The target is a MoaD/ThiS family protein from Chloroflexota.

Target sequence: MKLRVEFLGLSRRLAQTKESLVEVGDRATLRSVIRHLAVQYPALVGLVIVPETFDLVSSYMINIDGRRAVTDLDQPAQDGQRLILMFVEAGG

Starting antibody Fv, numbered sequentially along each chain: VH: QVQLVQSGAEVKKPGASVKVSCKASGYTFTDYIIHWVRQAPGQGLEWVGWIAPEYGNTFYAQKFRGRVTMTRDTSISTAYMELSRLRSDDTAVYYCARQLKRGPSSEMAIDPWGRGTLVTVSS VL: QAVLTQPPSVSGAPGQRVTISCTGSSSDSDAYEPVHWYQQLPGTAPKLLIYENNKRPSGVPDRFSGSKSGTSASLAITGLQAEDEADYYCQSVDIPTVVVVFGGGTQLTVL

Folding the sequences together gives this model.
């Protein structure tokens, strides 16, 4: 399946691009998408992506289609999803 | 021309630490990940970890976590690998090597390589 | 632990074709993608030979080729020459851990 990832803030600078097309297996989770991003853009690791667990650091989140924040990275990824990797300001 | 020039050979006793340097030239140092790979005498290649020089973030193989520290000095385009609590099976040639490309098309292909630094650990 | 398995040695006569296999373990790392290959001449640093399964860097002759099918990759060398006598390593990334993995290496002897 194929997903589109859009990078905002520091993640855009570190990835040196605004977006990426990620291809993963048909039963992949969103965490598997994060692992693929860590391979393609290793500079994200330690600053946006937590090493070893492949969670996002507390200042970052994934949003689906700009409408829904993701709370569980172990949920299935879906073909054609648009994932937005975005900064979350502490304290609102 | 891209070049990676490594520091000279080192002889250490068990329990000591070693810090190997890798000076980069011929490209924008902060744009590319530096890998460290070692090779014990007569053995294969073993990945130690990488450093992304722009912000200094690192990722280490589990075997070396707690003993290895990778750093850099962007003002002199130089990467460093420090390995502590040395033991005899740390005897190896230690290579620094650049990731081939900044983008996903390389997917951690590694080129070019430094000439290596021999670290000998003996009592 | 992710493992890339290579035969320890292969041999061939000048002008012949040899292949070197590189096979990933059957654990959660079955999706080794892509695979790269390195040549290490005696007493020298490794040199990138093939990247992204089948691409050749500038200066690598077209008698070196790479392929991948499933968890297995292969390096082919045709028109074998004496200077091809070297150690050859495959390398990839174990996707679940994002750890860089090298194969154990293959010593090529030209008879």
């Amino acid at each position: 399946m194929k997903l589109r990832v859009e990078f905002l803030g520091l993640s855009r600078r570190l990835a040196q691009t605004k977006e990426s097309l990620v291809e993963v297996g048909d039963r992949a989770t969103l965490r598997s998408v994060i692992r693929h991003l860590a391979v393609q853009y290793p500079a994200l690791v330690g600053l946006v992506i937590v090493p070893e667990t492949f969670d996002l650091v507390s200042s970052y989140m994934i949003n689906i289609d700009g409408r829904r924040a993701v709370t569980d990275l172990d949920q299935p990824a879906q073909d054609g999803q648009r994932l937005i990797l975005m900064f979350v300001e502490a304290g609102g | 021309q891209v070049q990676l020039v490594q520091s000279g050979a080192e002889v250490k006793k068990p329990g000591a630490s070693v810090k190997v340097s890798c000076k980069a030239s011929g490209y924008t140092f902060t744009d590319y990940i530096i890998h460290w790979v070692r090779q014990a005498p007569g053995q294969g290649l073993e990945w130690v970890g990488w450093i992304a020089p722009e912000y200094g973030n690192t990722f280490y193989a589990q075997k070396f976590r707690g003993r290895v520290t990778m750093t850099r000095d962007t003002s002199i385009s130089t990467a460093y690998m420090e390995l502590s609590r040395l033991r005899s099976d740390d005897t190896a040639v230690y290579y620094c090597a650049r990731q081939l490309k900044r983008g996903p098309s390389s997917e951690m292909a590694i080129d070019p390589w430094g000439r290596g630094t021999l670290v000998t650990v003996s009592s | 632990q992710a493992v890339l398995t290579q035969p320890p040695s292969v041999s061939g006569a000048p002008g012949q074709r040899v292949t070197i296999s590189c096979t990933g373990s059957s654990s959660d790392s079955d999706a080794y993608e892509p695979v790269h290959w390195y040549q290490q001449l005696p007493g020298t640093a490794p040199k990138l030979l093939i990247y992204e399964n089948n691409k050749r860097p500038s200066g690598v002759p077209d008698r070196f080729s790479g392929s991948k099918s499933g968890t297995s990759a292969s390096l082919a060398i045709t028109g074998l020459q004496a200077e091809d006598e070297a150690d050859y390593y495959c390398q990839s990334v174990d996707i679940p851990t994002v750890v860089v993995v090298f194969g154990g290496g293959t010593q090529l002897t030209v008879l």

All structures and effects described here are computed predictions, and none has been confirmed by experiment.

## Trial 1: Glu54Ile + Pro96Leu

Heavy-chain Glu54Ile + light-chain Pro96Leu is predicted to destabilize the complex severely. In the parent sequence, Glu54 in CDR-H2 forms a salt bridge with target Arg13, and the backbone of Pro96 in CDR-L3 hydrogen-bonds to target Arg35. The variant cannot be placed reliably on the target, and neither mutation can be blamed individually. Both are discarded.

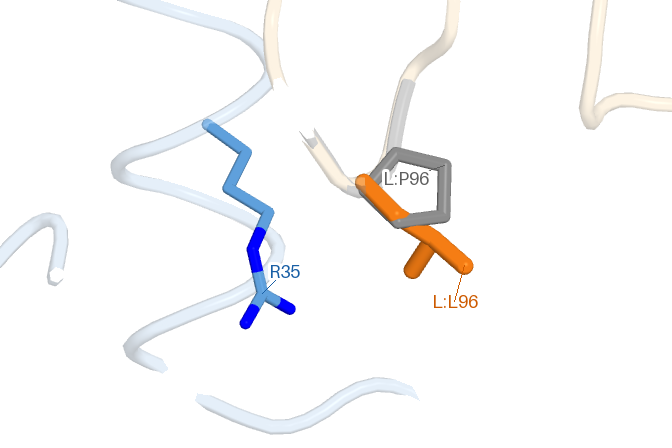
Light-chain Pro96Leu overlaid on the parent pose near target Arg35, with the old side chain gray, the new one orange and the target blue. Only one of the repeated predictions is pictured each time, with dashes for its possible hydrogen bonds; the text goes by what most predictions agree on, which may be fewer bonds.

## Trial 2: Gly103Pro + Ser105Pro

Heavy-chain Gly103Pro + Ser105Pro, in CDR-H3, is predicted to stabilize the complex. Gly103 only grazes target Gln40, and Ser105 has no consistent partner. Pro103 instead rests against target Gln16, and Pro105 against target Gln40 and Tyr41. Proline restricts the backbone, so the pair may hold the loop in a useful shape while adding contact surface. Both enter the parent sequence.

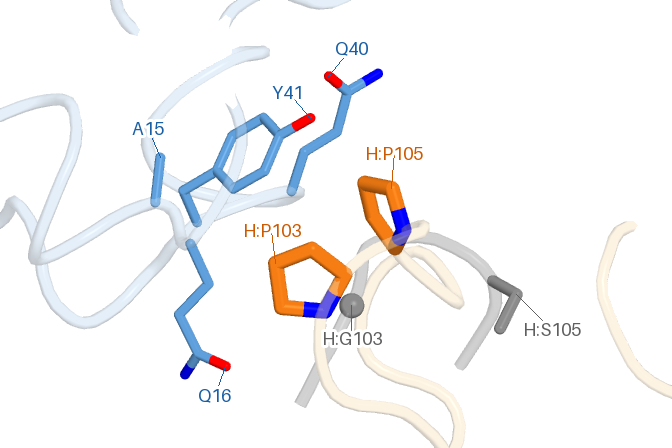
Heavy-chain Gly103Pro + Ser105Pro with target Gln16, Gln40 and Tyr41.

## Trial 3: Asn57Thr + Ile95Leu

A large destabilization is predicted for heavy-chain Asn57Thr + light-chain Ile95Leu. Asn57 in CDR-H2 hydrogen-bonds to the backbone of target Ala43 and Val45 and touches target Leu47, while Ile95 in CDR-L3 lies against target His36. The variant has no dependable pose to show which change matters, and it is dropped.

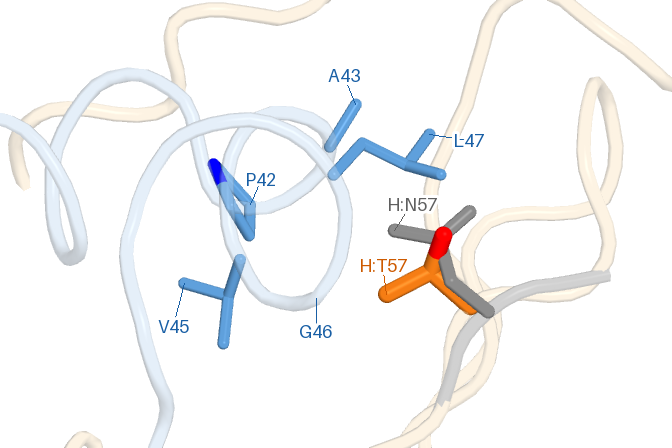
Heavy-chain Asn57Thr overlaid on the parent pose near target Ala43, Val45 and Leu47.

## Trial 4: Asn57Ala

On its own, heavy-chain Asn57Ala is predicted to destabilize the complex strongly. No trustworthy pose emerges, but alanine lacks the amide that reaches the backbone of target Ala43 and Val45, which suggests that those hydrogen bonds anchor CDR-H2. Asn57 stays.

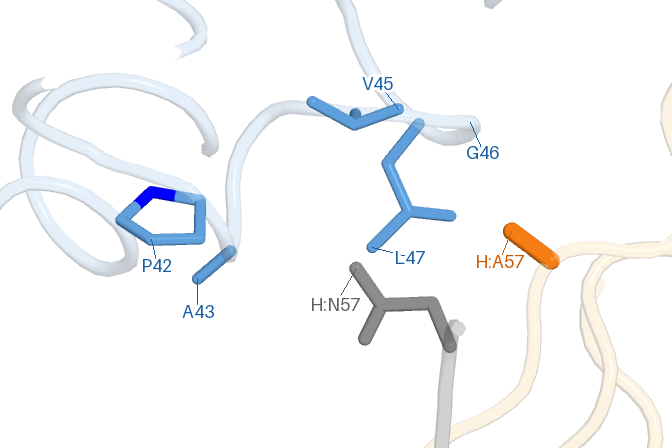
Heavy-chain Asn57Ala with target Ala43, Val45 and Leu47.

## Trial 5: Ile33Tyr + Arg102Tyr

Heavy-chain Ile33Tyr + Arg102Tyr leaves predicted stability about the same. In CDR-H1, Tyr33 keeps the contact with target Pro42 and adds packing and a hydrogen bond to the backbone at target Ala43. In CDR-H3, Tyr102 hydrogen-bonds to target Gln16, as arginine does, and also leans on it.

Elsewhere, heavy-chain Phe59 reaches target Phe54, while heavy-chain Ala52 loses target Ala43. Gains and losses may offset each other, and neither mutation is kept.

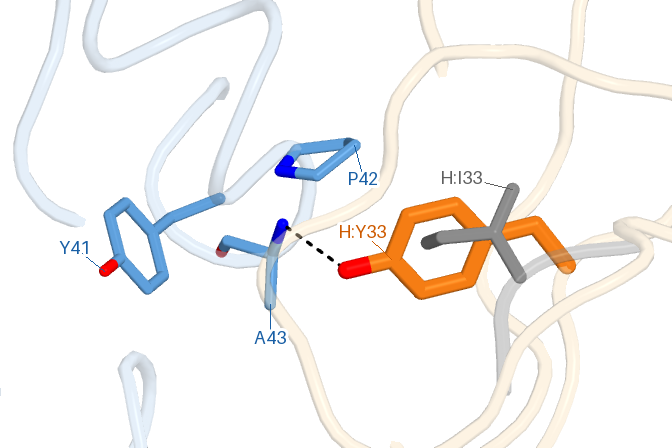
Heavy-chain Ile33Tyr with target Tyr41, Pro42 and Ala43.

## Trial 6: Glu54Arg + Pro96Asn

Heavy-chain Glu54Arg + light-chain Pro96Asn is predicted to destabilize the complex greatly and is rejected. Reversing the charge that faces target Arg13 could turn attraction into repulsion, and removing proline could loosen the backbone that meets target Arg35. With paired mutations and an uncertain pose, both explanations remain conjecture.

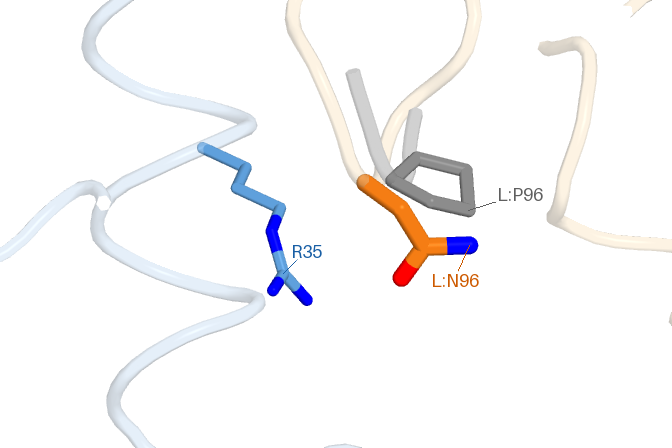
Light-chain Pro96Asn overlaid on the parent pose near target Arg35.

## Trial 7: Val93Ile

Essentially no change in stability is predicted for light-chain Val93Ile in CDR-L3. Both side chains sit against Val39 on a target helix, so the extra carbon seems to be tolerated without benefit. The parent sequence retains valine.

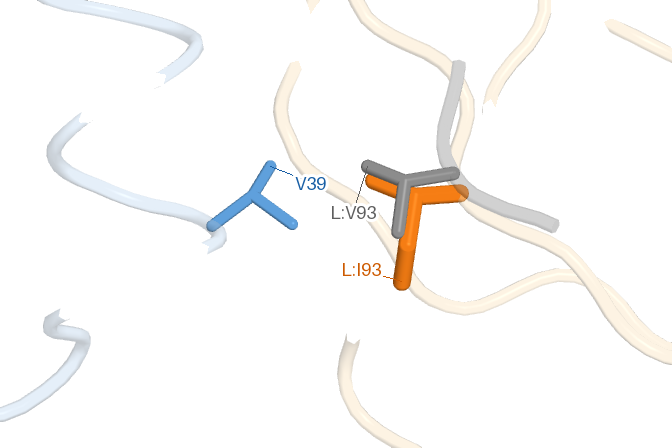
Light-chain Val93Ile with target Val39.

## Trial 8: Pro96Glu

Light-chain Pro96Glu is predicted to stabilize the complex. Glutamate preserves the backbone hydrogen bond to target Arg35 and adds a salt bridge to the same residue, the likely source of the gain. Proline itself is therefore dispensable here, which the paired mutations of trials 1 and 6 could not reveal. Glu96 joins the parent sequence.

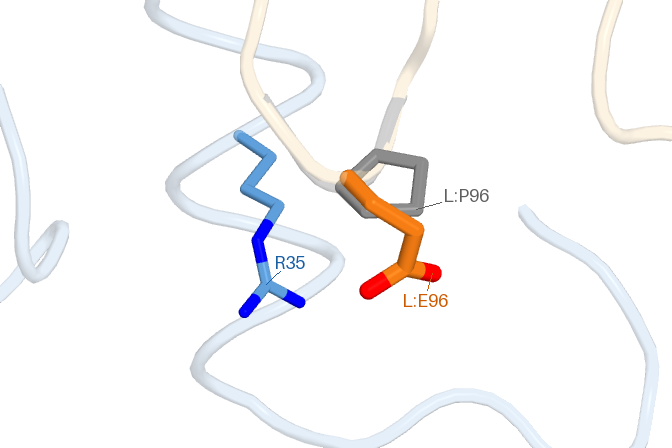
Light-chain Pro96Glu with target Arg35.

## Trial 9: Asn57Met

With heavy-chain Asn57Met, the complex is predicted to be strongly destabilized, and its geometry is unresolved. Methionine might suit the hydrophobic target Leu47, but it cannot reproduce the amide's hydrogen bonds to the target backbone. Since both a small and a large nonpolar replacement fare badly, polar bonding appears to matter more than size. Asn57 again remains.

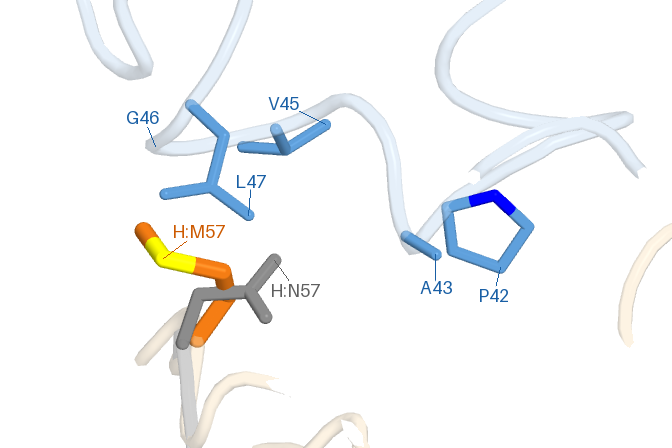
Heavy-chain Asn57Met overlaid on the parent pose near target Ala43, Val45 and Leu47.

## Trial 10: Glu96Asp

Light-chain Glu96Asp is predicted to destabilize the complex sharply, so Glu96 stays. Aspartate is one methylene shorter and may fall short of target Arg35. Yet proline supports a complex without any salt bridge, so aspartate may also disturb the loop. There is no reliable pose to settle the question.

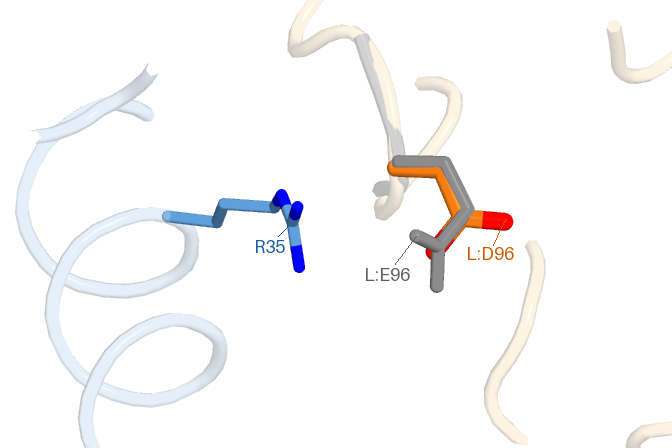
Light-chain Glu96Asp overlaid on the parent pose near target Arg35.

## Trial 11: Arg102Lys + Glu107Tyr

Stabilization is predicted for heavy-chain Arg102Lys + Glu107Tyr in CDR-H3. In the current parent sequence, Arg102 has no persistent contact, whereas Lys102 lies along target Gln16. Tyr107 gives up glutamate's hydrogen bond to target Gln40 but still touches that residue and also covers target Val39. An aromatic ring plausibly suits this partly hydrophobic surface, although the gain can only be assigned to the pair. Both are carried forward.

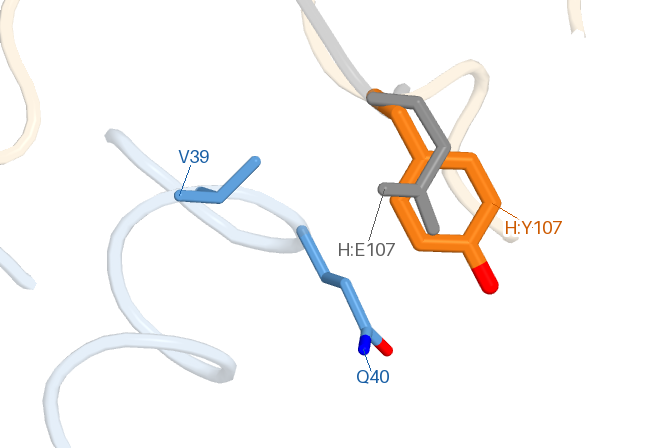
Heavy-chain Glu107Tyr with target Val39 and Gln40.

## Trial 12: Ile95Glu

Light-chain Ile95Glu is predicted to destabilize the complex substantially. Ile95 now nestles against target Arg35 and His36. Glutamate keeps the His36 contact, hydrogen-bonds to it and bonds to Arg35 through its own backbone, but the packing against Arg35 is gone. The new bonds may not repay the cost of partly burying a charge. Isoleucine is retained.

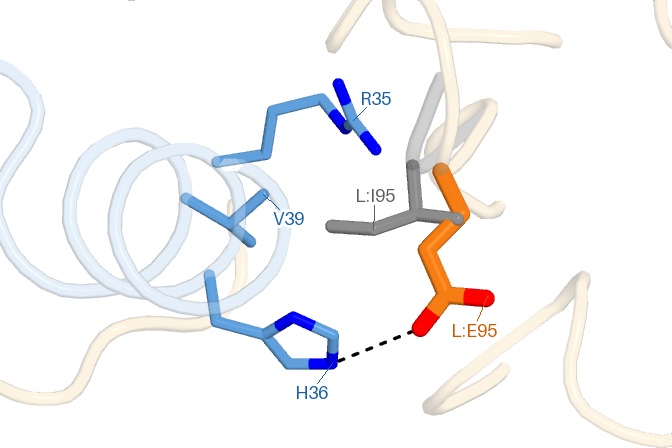
Light-chain Ile95Glu with target Arg35, His36 and Val39.

## Trial 13: Ile95Leu + Val98Trp

The prediction for light-chain Ile95Leu + Val98Trp, both in CDR-L3, is a large destabilization. Leu95 meets target Val39 in place of Arg35 and His36. Val98 fits among target Arg35, Ala38, Val39 and Phe54, whereas tryptophan keeps Ala38 and Phe54, gains Val45 and loses the others. Neither new side chain packs against Arg35, suggesting a poorer fit to the helix. The pair is set aside.

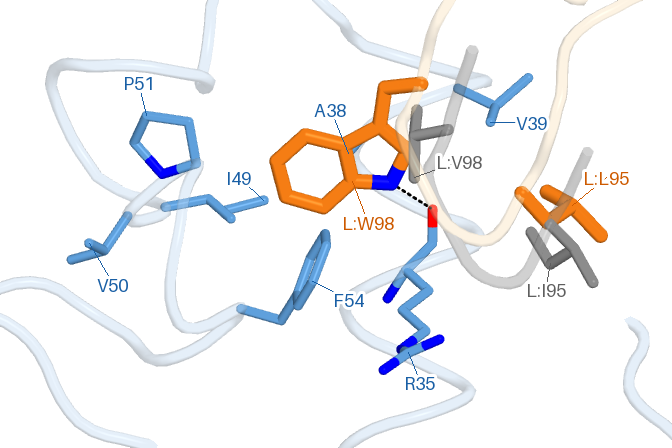
Light-chain Ile95Leu + Val98Trp with target Arg35, Ala38, Val39 and Phe54.

## Trial 14: Thr97Asn

Light-chain Thr97Asn in CDR-L3 is predicted to be roughly neutral. Either side chain merely brushes target Phe54, consistent with a peripheral position. The parent sequence is unchanged.

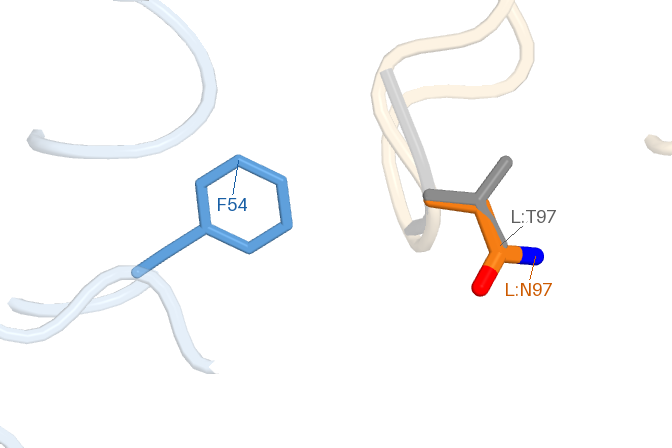
Light-chain Thr97Asn with target Phe54.

## Trial 15: Val93Glu + Thr97Val

Light-chain Val93Glu + Thr97Val is predicted to destabilize the complex severely and is not adopted. The variant's placement is uncertain. Val93 faces the hydrophobic target Val39, while Thr97 hardly reaches target Phe54, so the new charge is a plausible cause, though it is not tested alone.

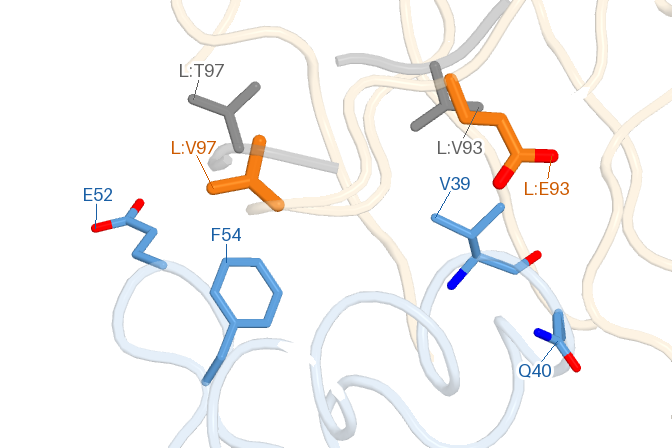
Light-chain Val93Glu + Thr97Val overlaid on the parent pose near target Val39, Gln40, Glu52 and Phe54.

## Trial 16: Val93Leu + Thr97Ser

Strong destabilization is predicted for light-chain Val93Leu + Thr97Ser. Leu93 still contacts target Val39 and Ser97 still skims target Phe54, so the local contacts do not explain the result. Elsewhere, the backbone of heavy-chain Asp31 loses its hydrogen bond to target Gln16, perhaps reflecting a wider shift. Neither mutation is kept.

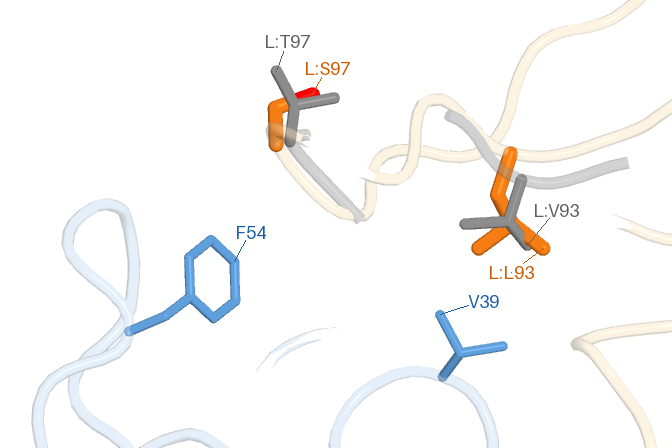
Light-chain Val93Leu + Thr97Ser with target Val39 and Phe54.

## Trial 17: Pro105Tyr + Val98Phe

Heavy-chain Pro105Tyr + light-chain Val98Phe is predicted to destabilize the complex greatly. Tyr105 retains little of proline's contact with target Gln40. Phe98 gains target Pro42 and Val45 but loses Arg35. In addition, heavy-chain Met108 leaves target Val39, and light-chain Glu96 loses its salt bridge to target Arg35. The larger rings may displace their neighbors, and the pair is discarded.

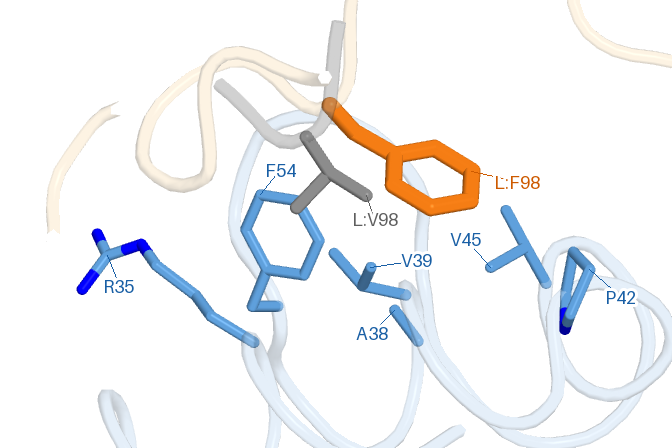
Light-chain Val98Phe with target Arg35, Ala38, Val39, Pro42, Val45 and Phe54.

## The final design

The best design combines heavy-chain Gly103Pro + Ser105Pro and Arg102Lys + Glu107Tyr with light-chain Pro96Glu. Its interface is confidently modelled, and its complex is predicted to be far more stable than the starting one.

Final sequence: VH: QVQLVQSGAEVKKPGASVKVSCKASGYTFTDYIIHWVRQAPGQGLEWVGWIAPEYGNTFYAQKFRGRVTMTRDTSISTAYMELSRLRSDDTAVYYCARQLKKPPPSYMAIDPWGRGTLVTVSS VL: QAVLTQPPSVSGAPGQRVTISCTGSSSDSDAYEPVHWYQQLPGTAPKLLIYENNKRPSGVPDRFSGSKSGTSASLAITGLQAEDEADYYCQSVDIETVVVVFGGGTQLTVL

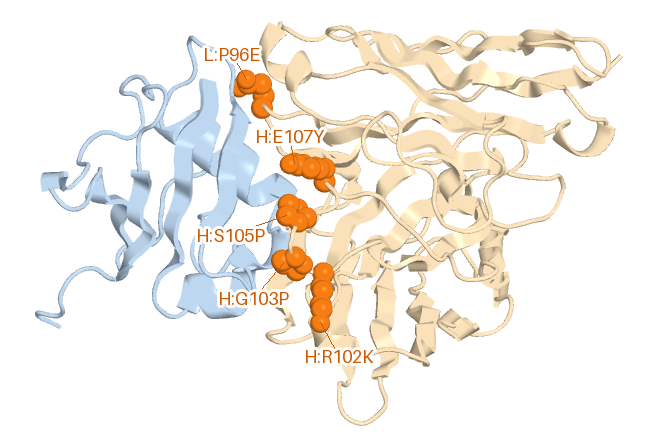
The final complex, with the target pale blue, the antibody pale orange and the side chains that differ from the start as orange spheres.

## What this target wants

Around target Pro42 to Leu47, the predictions favor a polar anchor within hydrophobic packing. Heavy-chain Asn57 bonds to the target backbone, and every variant replacing it fares much worse. Heavy-chain Ile33, Trp50, Ala52 and Tyr55 supply the surrounding contacts, while heavy-chain Phe59 meets target Pro51 and Arg65 pairs with target Glu52. The role of heavy-chain Glu54 is unsettled, since it is never mutated alone and its salt bridge is absent from the final model.

Along target Arg35 to Val39, they favor light-chain Glu96 for the salt bridge, with compact, branched hydrophobic side chains at light-chain 93 (valine or isoleucine), 95 (isoleucine) and 98 (valine). In CDR-H3, they favor prolines at 103 and 105, along with Lys102 and Tyr107, in a loop that meets target Gln16, Val39 and Gln40.

The predictions argue against nonpolar replacements at heavy-chain 57, glutamate at light-chain 95 and aspartate at light-chain 96. On the weaker evidence of paired mutations, they also disfavor glutamate or leucine at light-chain 93 and large aromatic rings at light-chain 98.